Biochemist: The target is a DUF2849 domain-containing protein from Saccharibacter.

Target sequence: MKRLSHLSPDECVLLTAARLLDGRIVWRGQDGRWFDRVAQATCLTAEESAAALEEATAQAARQGVMGVYPVVARKGAPPQPVSMKEHIRAFGPTVHPEFSYAPQPEASS

Starting minibinder: SSIEELAKAFYRAMNRMLDEYEELFKEAAEKGDDEEYYRIREKAYEKFYREQRRFRREIRRLLRREAQ

Computed backbone of the complex, before any changes:
């Protein structure tokens, strides 16, 4: 990943994966836990990211996630992944921020 | 397990789909075609959302059948 070695000062690394049993895209945050919202992701420096990726990958099966990989993001609340692919994975069904934070209502009938 | 294999296949397929859209985003951005860029972005969001919801319904259905 060439970009990880040349982060701008306003950029960081997030770790992302997919939760096996519910299909949600997840982001590694506090205490090495996985969260549904990118706002809870730990922003890592490029130097921190290699060890964090190795640890997350080693724990993935036990934590019920797969496909752990690093993503470059712009720092913020929430962090903003720089690629469109990862922005879609982070914010879900719409380009509107208000819809990106709202889970889809369950149809009970 | 069969549910685990289905989930892995789904995630690989969805990531491939998003990678294809990423190439289209890059092409539109390179040409400076903003209207096309945002149109492709909207389509990618819609397709990702629909497929992820469909997959979650399928997984829930299979989990209930295995619990029977």
């Amino acid at each position: 990943m060439k970009r990880l070695s040349h982060l701008s000062p306003d950029e960081c690394v997030l770790l992302t994966a997919a939760r096996l049993l519910d299909g949600r895209i997840v982001w590694r945050g506090q205490d090495g836990r996985w969260f549904d919202r990118v706002a809870q992701a730990t922003c890592l420096t490029a130097e921190e990211s290699a060890a964090a990726l190795e640890e997350a990958t080693a724990q993935a099966a036990r934590q019920g996630v797969m496909g752990v990989y690093p993503v470059v993001a712009r720092k913020g609340a929430p962090p903003q992944p720089v690629s469109m692919k990862e922005h879609i994975r982070a914010f879900g069904p719409t380009v509107h921020p208000e819809f990106s934070y709202a889970p889809q209502p369950e149809a009970s009938s | 397990s069969s549910i685990e294999e289905l989930a892995k296949a789904f995630y690989r397929a969805m990531n491939r789909m998003l990678d294809e859209y990423e190439e289209l985003f890059k092409e539109a951005a390179e040409k400076g075609d903003d209207e096309e860029y945002y149109r492709i972005r909207e389509k990618a969001y819609e397709k990702f959302y629909r497929e992820q919801r469909r997959f979650r319904r399928e997984i829930r259905r299979l989990l209930r059948r295995e619990a029977q």

Structural biologist: All structures and effects on binding here are a model's predictions, presumably reasonable guesses but not measurements.

Biochemist: What does D19G do to the binder?

Structural biologist: It is predicted to bind far worse. D19, in the binder's first helix, forms a salt bridge with target K85, and with glycine there the complex cannot be placed reliably. Glycine removes the charge and tends to loosen helices, so either effect could contribute.

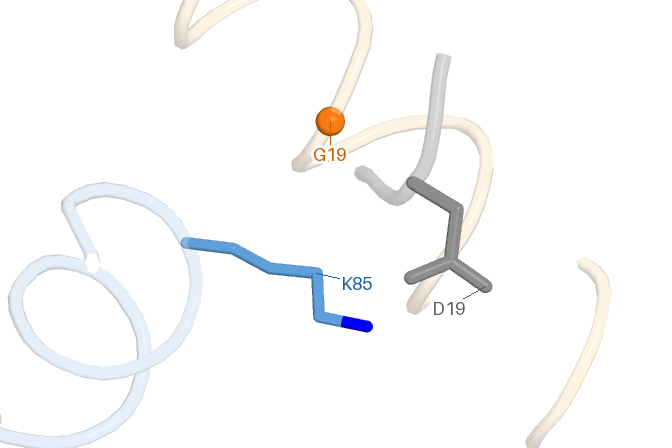
D19G beside target K85, with the old side chain in gray, the new one in orange and target residues in blue. The close-ups each come from a single predicted structure, whose polar contacts are dashed; the text follows the consensus of the predictions, so the two can differ.

Biochemist: And L18I, next door?

Structural biologist: That is predicted to weaken binding greatly. Binder L18 rests against K85, I88 and R89 on a target helix, while the mutant has no dependable binding mode. Isoleucine is equally greasy but branches closer to the backbone, so shape probably matters here.

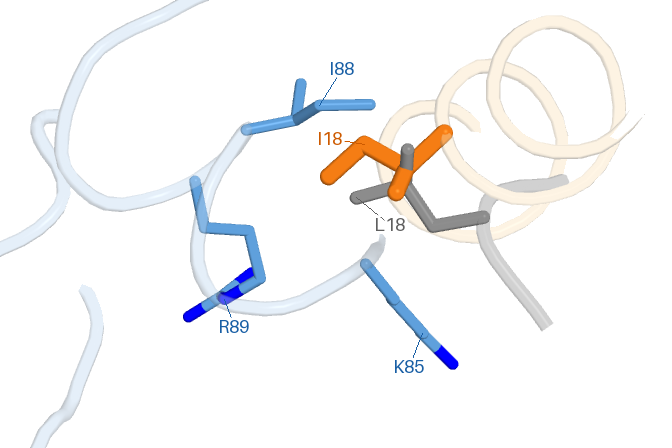
L18I with target K85, I88 and R89.

Biochemist: How does E4F+F48L fare?

Structural biologist: It ranks worse. Binder E4 touches target L20, and F48, in the second helix, lies against target I25, I88 and R89. The mutant's placement is uncertain. Leucine may fill that largely hydrophobic patch less well than a ring, but I cannot separate the two mutations.

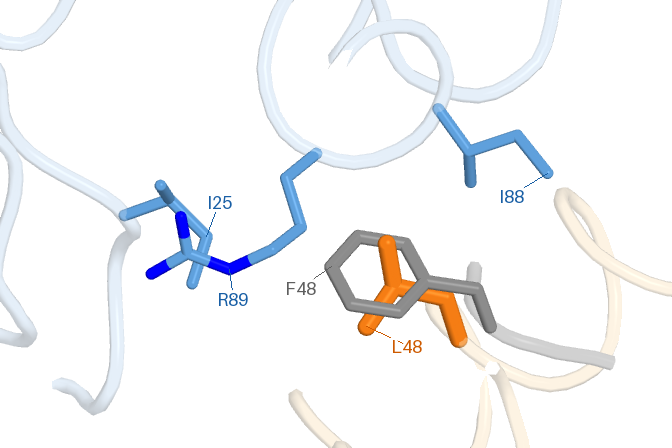
F48L with target I25, I88 and R89.

Biochemist: What about E4D+N15D?

Structural biologist: The calculation disfavors it. Binder E4 meets target L20 and N15 meets target K85, but the new design has no trustworthy docking. An aspartate near lysine sounds attractive, yet burying a charge is costly, and aspartate suits helices poorly. Either mutation could be responsible.

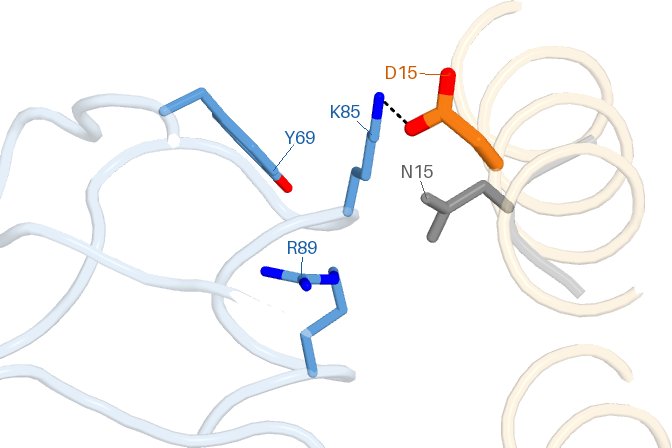
N15D with target Y69, K85 and R89.

Biochemist: What happens with D34R?

Structural biologist: It is predicted to bind better and becomes the incumbent. Neither residue at this second-helix position keeps a contact with the target, so the charge reversal presumably acts indirectly. The binder shifts: its Y11 gains a hydrogen bond to target R89, Y49 gains one to the target's G92 backbone, and D19 settles against K85. Binder R56 stops leaning on target D22.

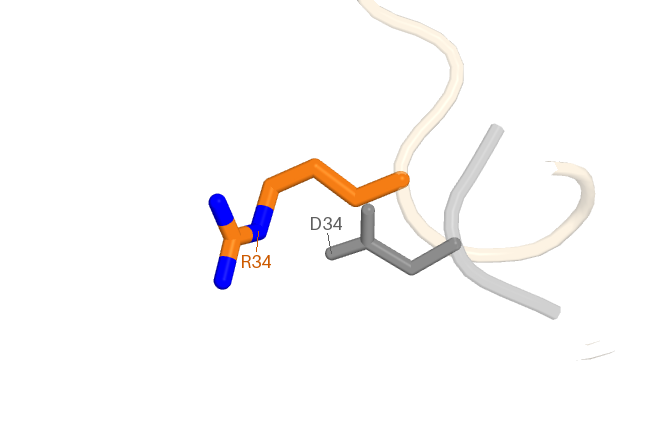
D34R, with no target residue near enough to show.

Biochemist: With R34 in place, what does Y11W do?

Structural biologist: It is predicted to be very damaging. Binder Y11 lies against target A17, A18, M66 and G67, hydrogen bonding to R89 and the G67 backbone. Tryptophan keeps A18 and M66 and reaches G23 and I25, but makes neither bond. The binder moves, and its E4 and A7 leave target L20. I infer that the site suits tyrosine's size and hydroxyl.

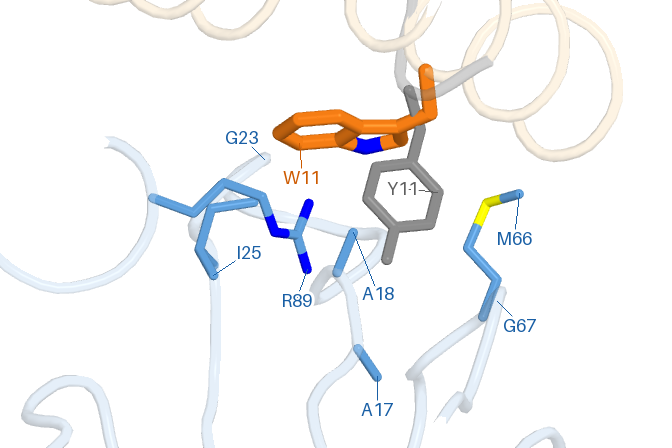
Y11W with target A17, A18, G23, I25, M66, G67 and R89.

Biochemist: And E4N?

Structural biologist: This design ranks worse than the incumbent. Binder E4 rests on target L20, which the shorter asparagine only grazes. Elsewhere, binder Y49 loses target G92 and I59 loses target L21, though Y45 gains a hydrogen bond to target H87. Asparagine's poor helix propensity may matter, but the contacts do not single out a cause.

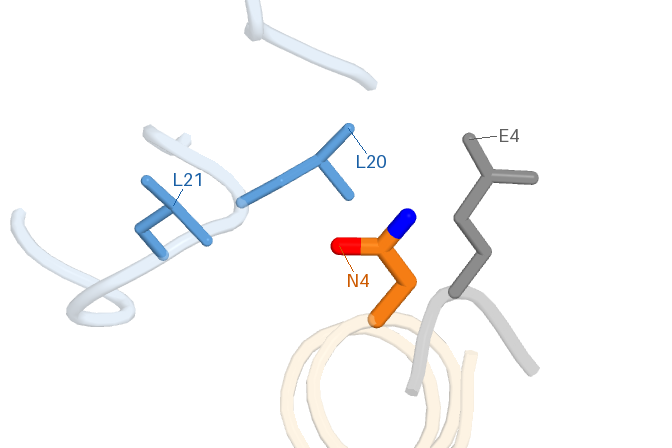
E4N with target L20 and L21.

Biochemist: How does F25Y+I59W compare?

Structural biologist: The pair is favored by the calculation and carries forward. Binder Y25 touches target M84, as phenylalanine does. Where I59 simply touches target L21, W59 hydrogen bonds to its backbone and lies against D22, an option the indole NH provides. The binder shifts, bringing its A44 onto M84 but giving up the Y11 bond to target R89 and the Q52 bond to target G23. Tryptophan's new bond is a plausible benefit, though neither mutation is assessed alone.

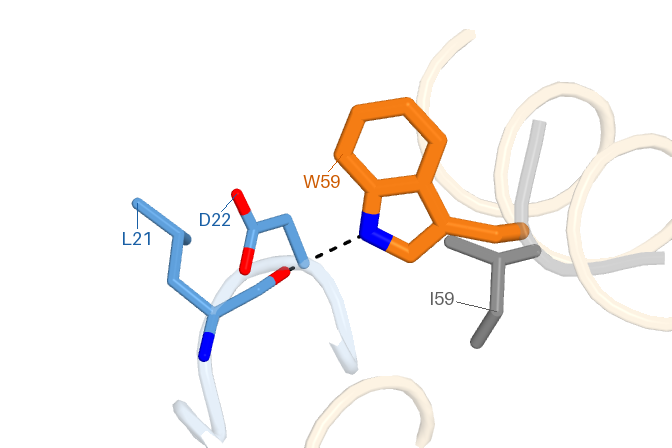
I59W with target L21 and D22.

Biochemist: What comes of A44G+R56A?

Structural biologist: Predicted binding is much weaker. In the incumbent, A44 touches target M84, and R56 hydrogen bonds to the target's D22 backbone, despite the like charge of target R24 nearby. The mutant cannot be docked with confidence. Both side chains are cut back and glycine may soften the helix, so the blame is unresolved.

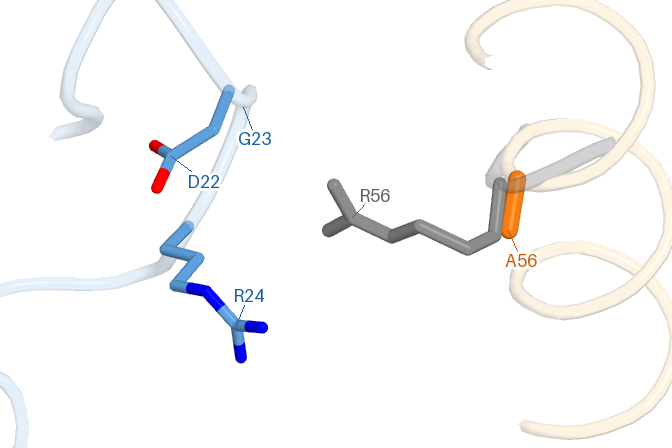
R56A, with the variant superimposed on the earlier design's pose, near target D22, G23 and R24.

Biochemist: And Y38H?

Structural biologist: It is predicted to be advantageous and gives the new incumbent. Neither tyrosine nor histidine at this second-helix position touches the target consistently, so the contacts do not explain the gain.

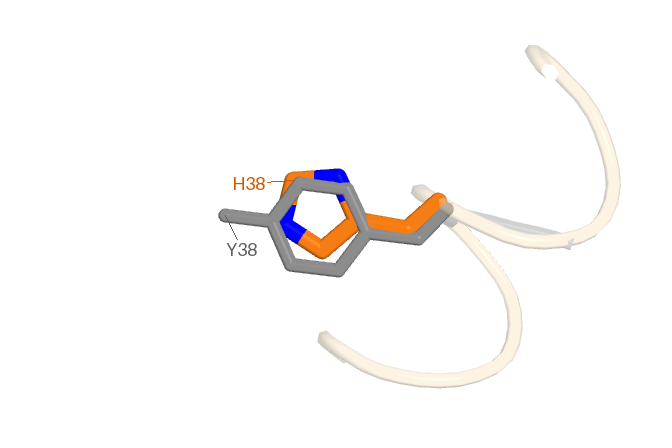
Y38H, with the old binder superimposed on the new pose and no target residue within drawing range.

Biochemist: What about Y11W+N15Y?

Structural biologist: It ranks far worse. Binder Y11 sits against target A17, A18, M66 and G67, bonding to the G67 backbone, while N15 touches target K85 and hydrogen bonds to Y69 and R89. No reliable arrangement emerges with the larger rings, which may crowd this region. Y11W already fares badly alone in an earlier design, so this says little about N15Y itself.

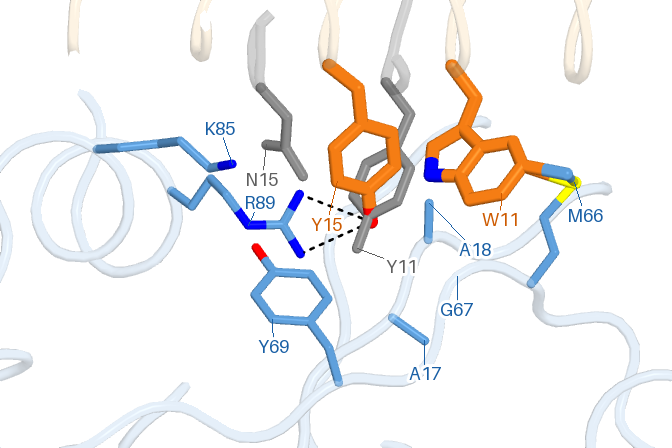
Y11W+N15Y with target A17, A18, M66, G67, Y69, K85 and R89.

Biochemist: How does A44S+L63A do?

Structural biologist: The calculation strongly disfavors it. Binder A44 meets target M84, L63 has no lasting target contact, and the mutant's position is unclear. Serine brings a hydroxyl to a greasy neighbor, while trimming L63 might disturb the binder's own fold. Both explanations remain open.

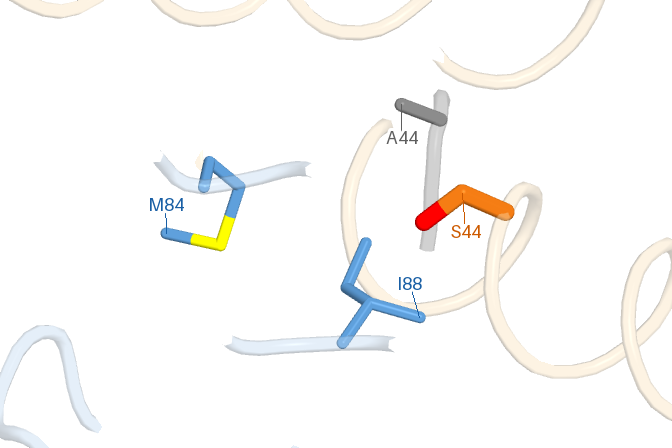
A44S with target M84 and I88.

Biochemist: And A7Y+A44L?

Structural biologist: That design is predicted to bind far worse. Binder A7 touches target L20 and A44 touches target M84; with both enlarged, the model finds no convincing complex. The alanines may sit where there is little spare room, although one clash could account for the whole result.

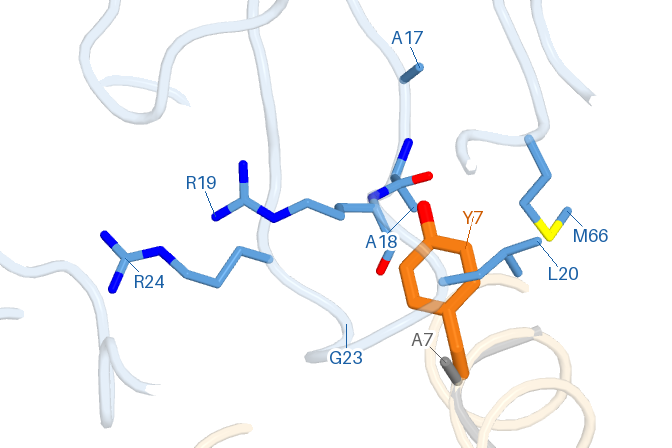
A7Y, with the variant superimposed on the earlier design's pose, near target A17, A18, R19, L20, G23, R24 and M66.

Biochemist: What does R41F do?

Structural biologist: It is predicted to weaken binding sharply. Binder R41 touches target M84, and phenylalanine reaches I88 and F99 as well. However, the binder shifts: its A7 and K8 lose target L20, and Y11 moves from target A17 toward G23 and I25. The local hydrophobic gain seems to come at the expense of the first helix's fit.

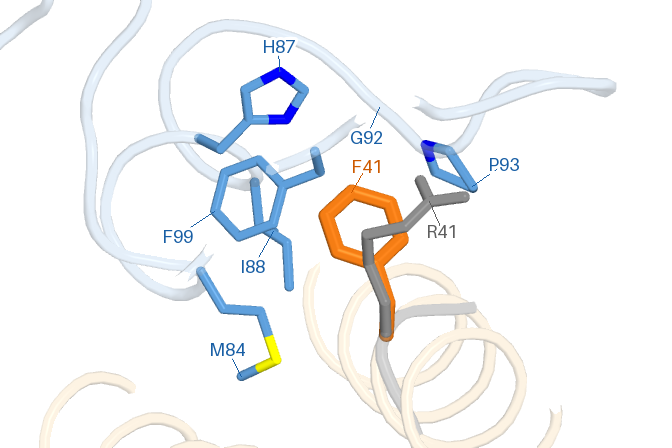
R41F, with the old binder superimposed on the new pose, near target M84, H87, I88, G92, P93 and F99.

Biochemist: How about E4A+Y37A?

Structural biologist: It ranks better and takes over as incumbent. A4 scarcely reaches target L20, which E4 rests on, and position 37 has no stable target contact before or after. Binder R41 gains a hydrogen bond to target H87 and contact with I88, and F48 reaches target T94, while L18 loses I88. Since A4 and N4 both largely surrender L20, that contact looks dispensable. Alanine's liking for helices might help, but neither mutation can claim the credit alone.

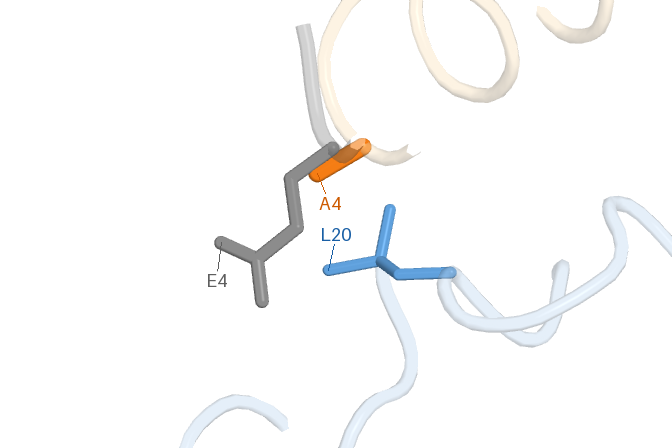
E4A beside target L20.

Biochemist: And E42M?

Structural biologist: It is predicted to be tolerated, ranking about the same, so the incumbent stays. Neither side chain engages the target steadily. Binder Y45 picks up target F99, while R41 loses target I88, and F48 and Q52 lose target T94, with no evident net effect.

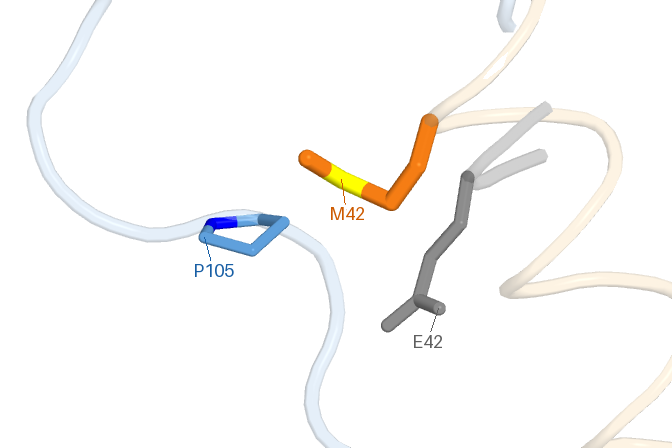
E42M near target P105.

Biochemist: What happens with L18F+Y25R?

Structural biologist: The pair is predicted to be highly damaging. Binder L18 lies along target K85 and R89, and Y25 against target M84; the mutant yields no credible binding mode. As with isoleucine, phenylalanine may be the wrong shape at 18, but placing arginine beside a methionine could also be costly.

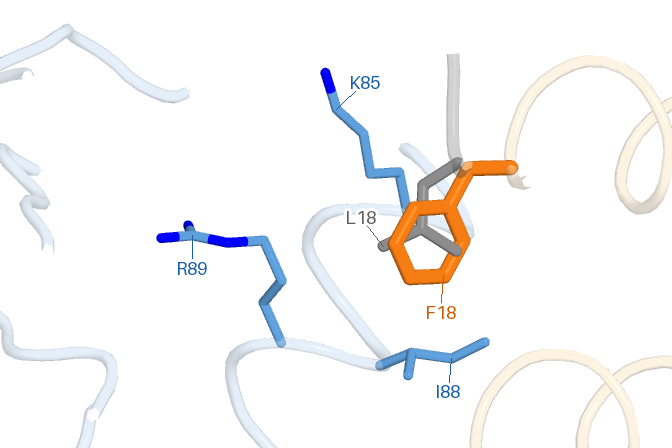
L18F with target K85, I88 and R89.

Biochemist: Which design comes out best overall?

Structural biologist: The one carrying E4A+F25Y+D34R+Y37A+Y38H+I59W. It ranks far better than the start, and its interface is confidently predicted.

Its sequence is: SSIAELAKAFYRAMNRMLDEYEELYKEAAEKGDREEAHRIREKAYEKFYREQRRFRREWRRLLRREAQ

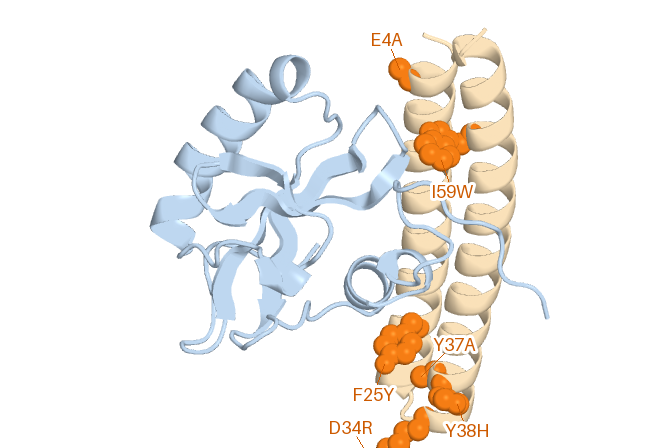
The whole final complex, with the target in pale blue, the binder in pale orange and side chains that differ from the start as orange spheres.

Biochemist: So what does this target want from a binder?

Structural biologist: On the first helix, the predictions favor tyrosine at 11, against target A17, A18, M66 and G67, leucine at 18 along target K85 and R89, and an acidic residue at 19 paired with K85. These have the clearest support from single mutations. Binder N15 hydrogen bonds to target R89, E22 to the backbone of target M84 and K85, and Y25 offers M84 an aromatic face.

On the second helix, they favor arginine at 41, bonding to target H87. Binder Y45, F48 and Y49 cover the target surface around I25, I88, P93 and F99, while R56 and W59 bond to the target backbone at F99 and L21. Those roles rest on modelled contacts and, at most, paired mutations, as does the case for keeping alanine at 7 and 44.

The predictions argue against tryptophan at 11, isoleucine at 18, glycine at 19, phenylalanine at 41 and asparagine at 4. Extra hydrophobic bulk is no sure gain here, whereas positions away from the contact surface, such as 34 and 38, can improve predicted binding.